The target, bacterial molybdenum cofactor biosynthesis protein B: MRNNRQEAMDAADFDKSFAVLTMSDKGSQGNREDTSGRYLQEKLLEQGYVLKDYRIIPDRKELIVETLIELTDVQQNALVVTTGGTGLSPSDVTPEAMERVLEKEIPGMAEAMRSASLQKTSRAMLSRGKAGVRGKSLIVNLPGSLKAVRENLEVILDVIPHALEKIQGGQGDCGGS

The starting design, a 77-residue minibinder: SEERDLDDELYALQLRRNRLVAEYFELKERGSGSAAQRRRIERTKEAIDRVDRRQDEVLEEVAEAARREARRNGRRR

A model of the two together, with the target as the first chain:
């Protein structure tokens, strides 16, 4: 029986695939560069994740639901990170799409990101982003601005590997949770 | 660099895809049923498929580049 895990697959014993989904009416029309979505790709690739898809779509609830289901159920990405649609404007509908998609909410992830942003601005109270699980996929909403994306991703980056391991059912000890 | 060129291409493919999808639904909304209209709708769908196939190729190139980088780091460690 081999216990040698020197190959890349056994560094963390979990799937590290990811997709980036940007919700932006202006971005989907080519009227605004998607600096946030491109930053997410760059940062997660640096962390050893494997990019499986990148989509920019308009702020339409049913389209967001359909795309999230495609990225999770069909493509089976371990991680889906989204940017945009988390505020209070009438077109900001990402959290409502998440309500249709998530099987488990992880309120602590959203709370930690909002808490960090609150140290910078009281307007963070108005952010409505969610994080949670569908099937074997972790889905995390991030705000639209690059500054907020950098700040929020930094807060949760270290916990994502553990979350993915738990979601995928990998563990050695029933009492360790 | 190669990684930046791939990232630029992914972004450009998404912009093109969005223009094609908008055109596809605009054509479908006007759906007159004429043979010319049906042919144009089909050509737009085929163009979307070509964009998606190219995106899959680019994503595979990104994955291959990442595998090469991991292999180099493993030999040094």
């Amino acid at each position: 029986m081999r216990n040698n895990r020197q190959e890349a697959m056994d560094a963390a014993d979990f799937d590290k695939s990811f997709a980036v989904l940007t919700m932006s009416d202006k971005g989907s029309q080519g009227n605004r560069e998607d600096t946030s979505g491109r930053y997410l790709q760059e940062k997660l690739l640096e962390q050893g994740y494997v990019l499986k898809d990148y989509r920019i779509i308009p702020d339409r609830k049913e389209l967001i639901v359909e795309t999230l289901i495609e990225l999770t159920d069909v493509q089976q990405n371990a991680l889906v990170v989204t940017t945009g649609g988390t505020g209070l404007s009438p077109s900001d509908v990402t959290p409502e799409a998440m309500e249709r998609v998530l099987e488990k909410e992880i309120p602590g992830m959203a709370e930690a990101m909002r808490s960090a942003s609150l140290q910078k601005t009281s307007r963070a109270m108005l952010s409505r982003g969610k994080a949670g699980v569908r099937g074997k996929s972790l889905i995390v909403n991030l705000p639209g601005s690059l500054k907020a994306v950098r700040e929020n991703l930094e807060v949760i980056l270290d916990v994502i590997p553990h979350a993915l391991e738990k979601i995928q059912g990998g563990q050695g000890d029933c009492g360790g949770s | 660099s190669e990684e930046r060129d791939l990232d630029d291409e992914l972004y450009a493919l998404q912009l093109r895809r969005n223009r094609l999808v908008a055109e596809y639904f605009e054509l479908k909304e006007r759906g007159s049923g004429s043979a010319a209209q049906r042919r144009r709708i089909e050509r737009t769908k085929e163009a979307i498929d070509r964009v998606d196939r190219r995106q899959d190729e680019v994503l595979e190139e990104v994955a291959e580049a990442a595998r090469r980088e991991a292999r180099r780091n493993g030999r040094r460690r």

The site combined a target strand running from Asp53 to Ile57, a helix bearing Arg38 and Leu45, and a loop around Gly30 and Asp34. The binder's first helix reached all three, while its second met Leu45 and the stretch from Leu51 to Tyr54. Nothing was measured: all structures and outcomes here are computed predictions. Each trial started from the best design so far, called the baseline.

Trial 1 made L15E in the binder's first helix, where leucine rested against the target's Gly30. Predicted binding was much weaker, and no reliable complex emerged. Glycine offers a carboxylate no countercharge, so a nonpolar side chain probably suited this spot better.

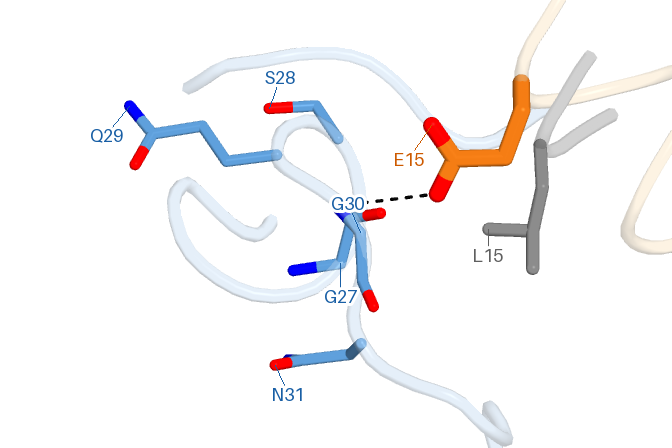
L15E near the target's Ser28 and Gly30, with the old side chain gray, the new one orange and target residues blue. Each close-up shows one of several predicted models, with close polar atoms joined by dashes; a bond that most other predictions lack is treated as absent in the text.

In trial 2, Y11N replaced a tyrosine that lay against the target's Asp34, Arg38 and Ile56. The predicted effect was strongly negative, leaving the binder's placement uncertain. Asparagine was likely too small to cover the surface that the ring had spanned.

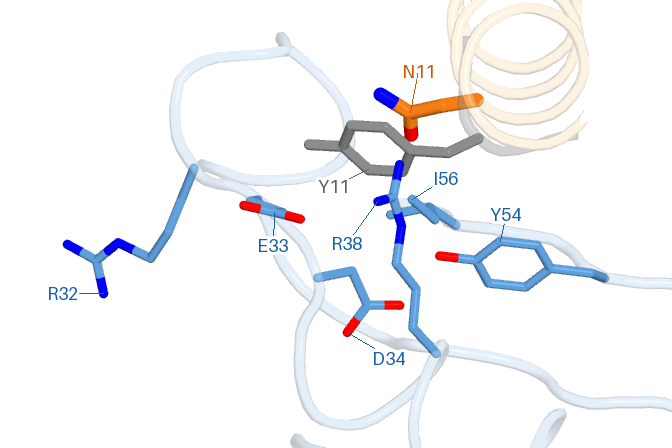
Y11N beside the target's Asp34, Arg38 and Ile56.

Trial 3, D7A+D8N, changed neighboring aspartates that each formed a salt bridge with the target's Arg38. The pair was predicted to improve binding greatly and became the baseline. The binder's Ala7 only grazed that arginine, while its Asn8 made a hydrogen bond to it. Stripping water from adjacent carboxylates may have cost more than the salt bridges repaid, though neither mutation could be credited alone.

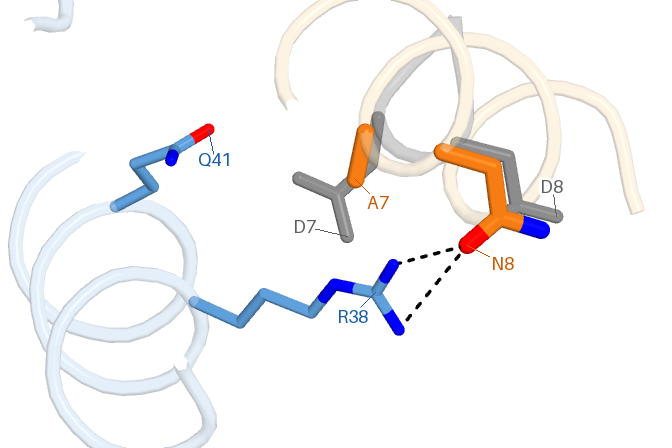
D7A+D8N with the target's Arg38 and Gln41.

Trial 4 combined Q14Y+A66L. The binder's Gln14 lay along target residues Tyr54 to Ile56, hydrogen bonding to the backbone of Tyr54 and Ile56, while its Ala66 just brushed the target's Leu45. Predicted binding fell sharply, with no dependable pose. A glutamine amide can both donate and accept hydrogen bonds along a strand, an arrangement that tyrosine probably could not reproduce. The added leucine may also have contributed.

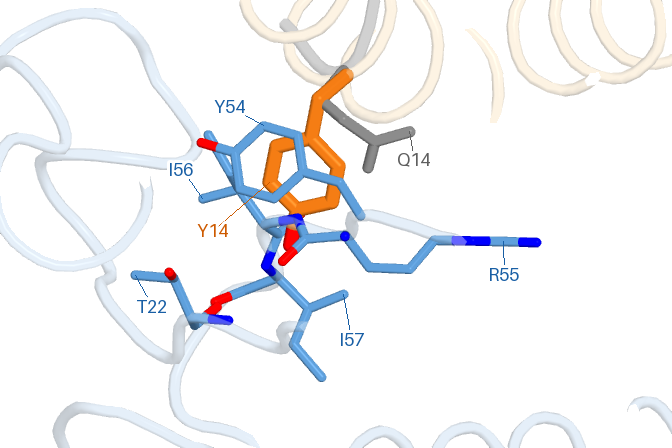
Q14Y laid onto the baseline's pose, next to the target's Tyr54, Arg55 and Ile56.

On the second helix, trial 5 tested L59H at a leucine nestled against the target's Leu51, Lys52 and Asp53. It was predicted to impair binding severely, and the new contacts could not be trusted. A flat, polar ring was plausibly a poor substitute for leucine's branched hydrocarbon.

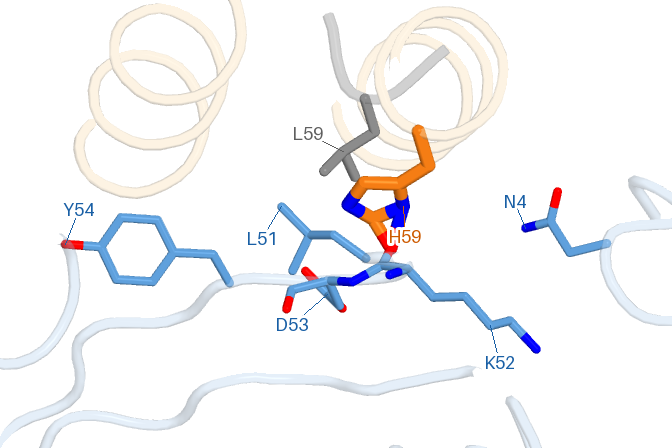
L59H among the target's Leu51, Lys52 and Asp53.

Trial 6 made L10F, where the baseline's leucine touched the target's Tyr54. The predicted effect was large and negative, with no well-defined complex. Although aromatic rings often pair well, the space here may have been too tight for phenylalanine.

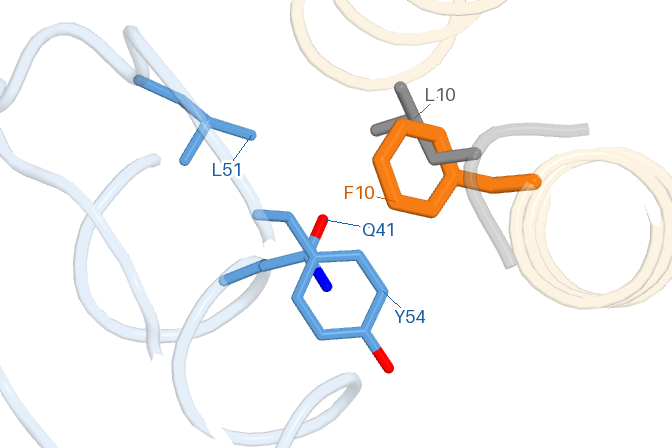
L10F near the target's Gln41, Leu51 and Tyr54.

Trial 7 was Y11F+R17W. In this baseline, the binder's Tyr11 hydrogen bonded to the backbone of the target's Arg32 and leaned on Asp34 and Ile56. The binder's Arg17 sat near another positive charge, the target's Arg55. Predicted binding was far weaker and the pose unresolved. Loss of the tyrosine hydroxyl could explain this, but so could the bulk of tryptophan.

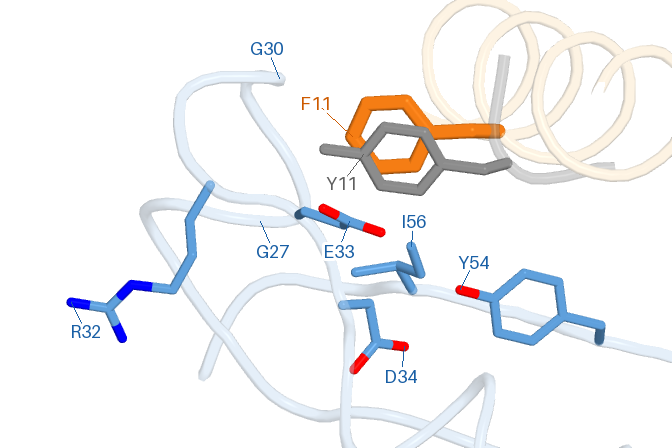
Y11F with the target's Arg32, Asp34 and Ile56.

In trial 8, L10F+L59E replaced the leucine on the target's Tyr54 and the one on its Leu51 to Asp53 stretch. The combination was predicted to impair binding greatly, and no credible pose resulted. L10F had already done as much alone, so the glutamate's share was unclear, although a negative charge beside the target's Asp53 seemed unlikely to help.

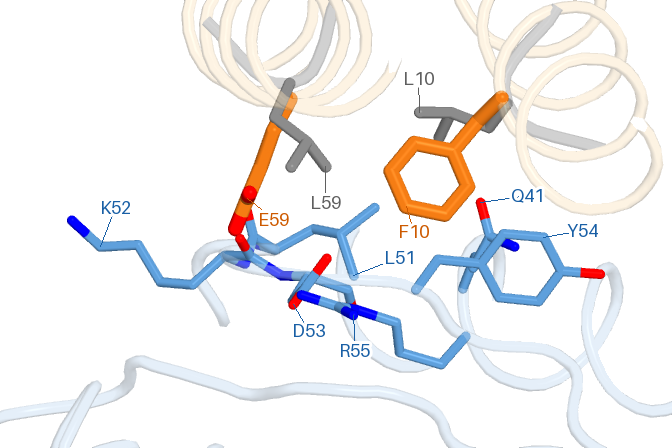
L10F+L59E laid onto the baseline's pose, with the target's Leu51, Asp53 and Tyr54.

Trial 9, Q14R+Q55R, altered the glutamines facing the strand. The binder's Gln14 bonded to the target backbone at Tyr54 and Ile56, and its Gln55 to the target's Asp53 and the backbone of Tyr54. The predicted effect was heavily negative, with the binder's position in doubt. Arginines probably fitted this hydrogen bond geometry poorly, and they added positive charge near the target's Arg55.

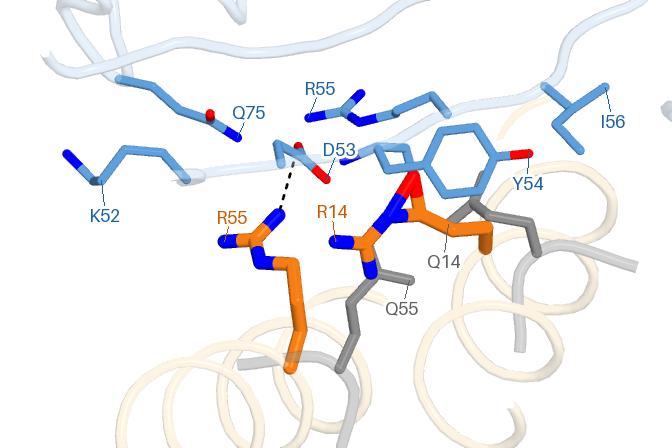
Q14R+Q55R along target residues Lys52 to Ile56.

Trial 10 paired R17V+L59A, changing the arginine near the target's Arg55 and the leucine against its Leu51, Lys52 and Asp53. Predicted binding was much weaker, without a trustworthy complex. Any relief of charge repulsion was perhaps outweighed by lost leucine packing, or by valine's low preference for helices.

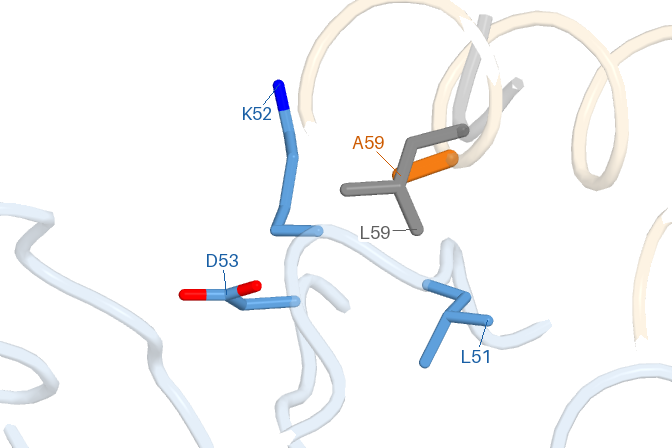
L59A laid onto the baseline's pose, beside the target's Leu51, Lys52 and Asp53.

Q14W+L59Q, in trial 11, exchanged the glutamine bonded to the target strand and the leucine beside the target's Leu51. Together they were predicted to impair binding severely, leaving no clear pose. Tryptophan likely disrupted the backbone hydrogen bonds while glutamine made a packing contact polar, but the effects could not be separated.

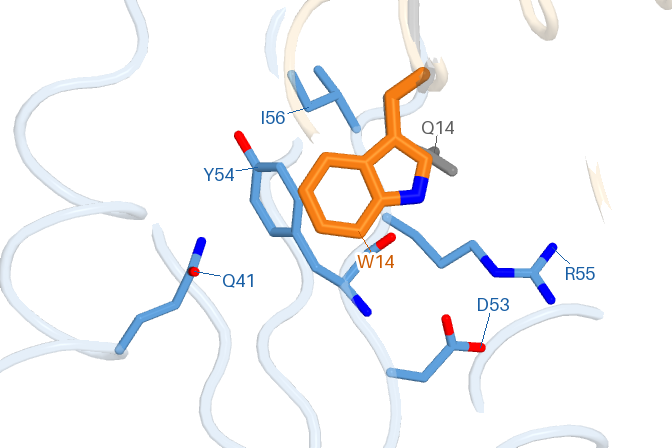
Q14W laid onto the baseline's pose, with target residues Asp53 to Ile56.

Trial 12 made N18W at an asparagine that touched the target's Ser28 and hydrogen bonded to the backbone of Ile56. Predicted binding was essentially unchanged, so the baseline stayed. Tryptophan bonded to the backbone of the target's Ser24 and spread over Asp25 to Gly27 and Ile56 to Pro58. The binder's Phe25 and Glu29 reached the target's Arg60, and its Tyr11 met the target's Glu33, but its Leu15 left the target's Gly30. The gains and losses may have cancelled, despite the broader footprint.

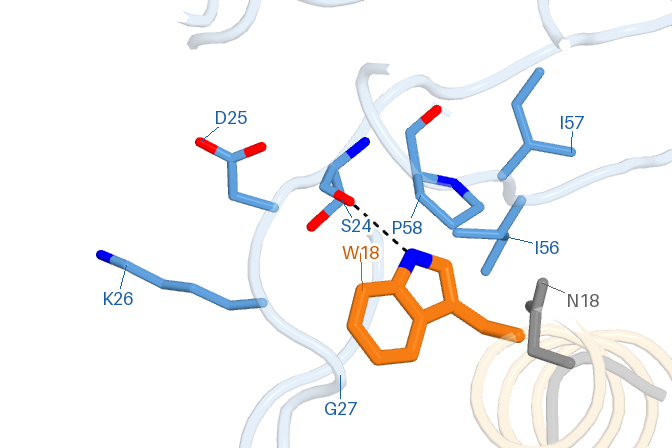
N18W with target residues Ser24 to Gly27 and Ile56 to Pro58.

Trial 13 tried Q14Y+V62I, at the glutamine along the target's Tyr54 to Ile56 and a valine touching the target's Leu45 and Leu51. The predicted effect was strongly negative, and the arrangement of the chains was uncertain. Q14Y was the likelier cause, since it had fared similarly with a different partner, though it was never tested alone.

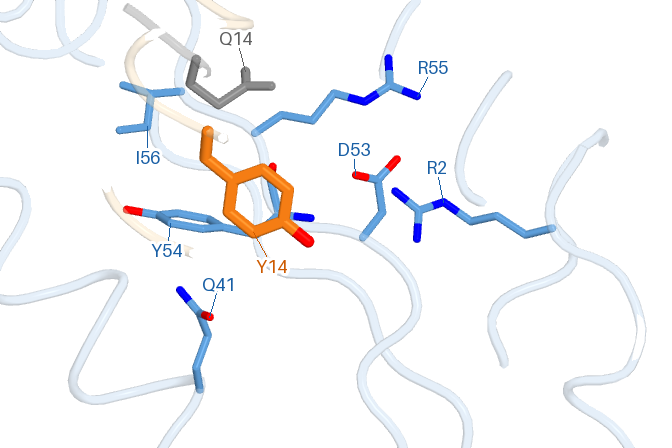
Q14Y near the target's Gln41, Tyr54 and Ile56.

In trial 14, L15M+L59I swapped the leucines on the target's Gly30 and on its Leu51 to Asp53 stretch for other nonpolar residues. Predicted binding was weaker. Methionine kept the target's Gly30 and added Gly27, Ser28 and Ile56, isoleucine retained its predecessor's partners, and the binder's Tyr11 gained the target's Glu33. These contacts did not explain the decline.

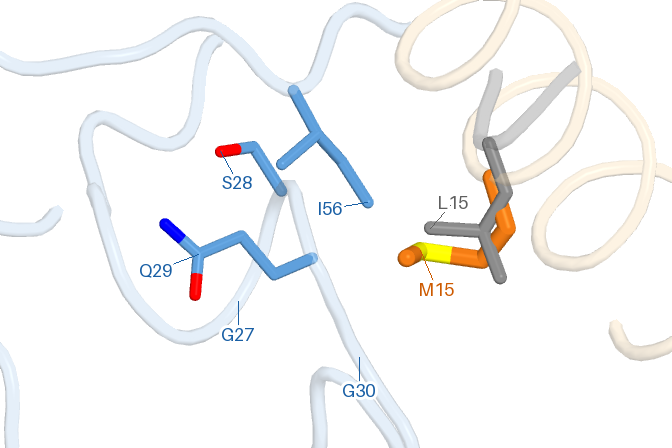
L15M beside the target's Gly27, Ser28, Gly30 and Ile56.

Trial 15 made A7L, where alanine only skimmed the target's Arg38. It was predicted to improve binding and became the new baseline. Leucine settled against the target's Arg38, Gln41 and Leu45, with its backbone hydrogen bonded to Arg38. The binder's Glu3 also met the target's Leu45, while its Leu10 lost contact with the target's Tyr54. The larger nonpolar side chain probably filled space along the target helix that alanine had left open.

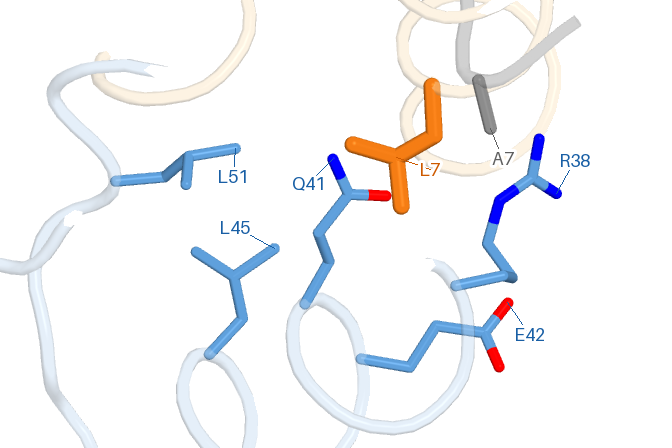
A7L against the target's Arg38, Gln41 and Leu45.

Trial 16, E3M+N8E, changed the glutamate on the target's Leu45 and the asparagine bonded to its Arg38. The predicted effect was about neutral, and the baseline was kept. Methionine stayed on Leu45, the new glutamate made only glancing contact with Arg38, and the binder's Val62 picked up the target's Leu51. Extra nonpolar packing may have offset the lost hydrogen bond.

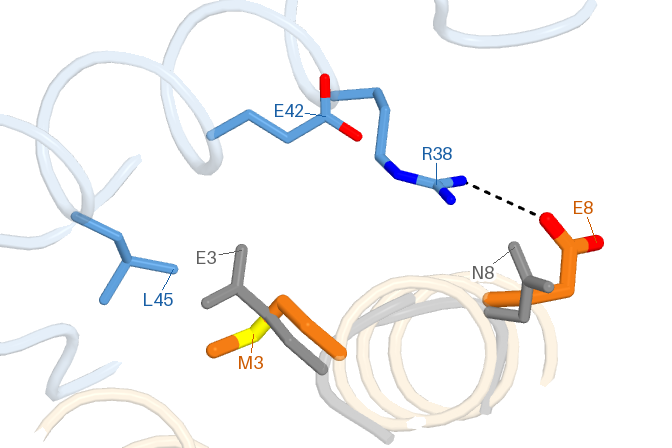
E3M+N8E with the target's Arg38, Glu42 and Leu45.

Trial 17 introduced L7E+Q14L, replacing the leucine on the target's Arg38, Gln41 and Leu45 and the glutamine bonded to the strand backbone. Predicted binding dropped steeply, and no reliable pose remained. Either mutation could have been responsible: a leucine side chain cannot form hydrogen bonds, and glutamate returned a negative charge to binder position 7.

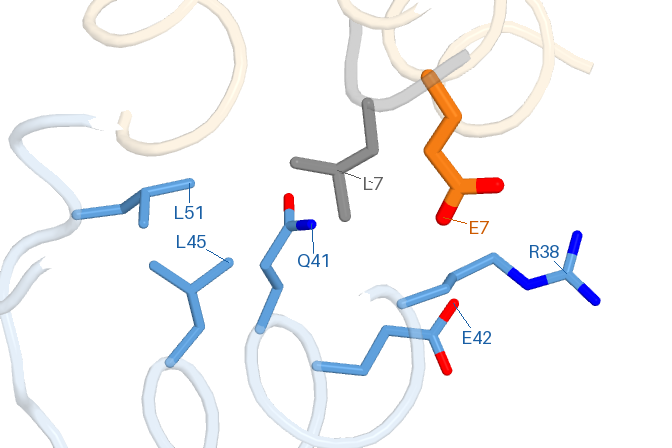
L7E near the target's Arg38, Gln41, Glu42 and Leu45.

The best design came from trial 15. It differed from the start by D7L+D8N, with much stronger predicted binding and a confidently modelled interface.

Its sequence: SEERDLLNELYALQLRRNRLVAEYFELKERGSGSAAQRRRIERTKEAIDRVDRRQDEVLEEVAEAARREARRNGRRR

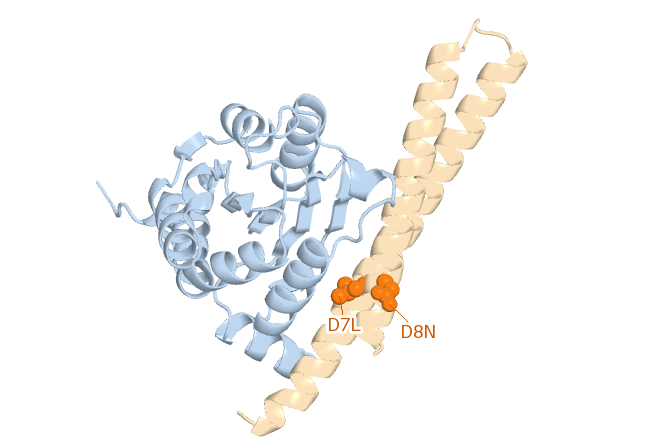
The whole final complex, with the target pale blue, the binder pale orange and the side chains changed by D7L+D8N as orange spheres.

Against the target's Arg38 helix, the predictions favor leucine at binder position 7, with asparagine beside it, over a pair of aspartates. Along the target strand, they favor keeping the binder's Gln14 and Gln55, whose amides bond to the backbone, although these were only changed in combinations. Around that core, they favor tyrosine at binder position 11 and leucines at 10, 15 and 59. Binder positions 3, 8 and 18 appear more tolerant.

The changes to avoid, by these predictions, are a charged or polar residue at binder position 15 or 59, a small side chain at 11, an aromatic ring at 10, and probably any loss of the glutamine at 14. Extra contacts or salt bridges were not enough in themselves to strengthen predicted binding.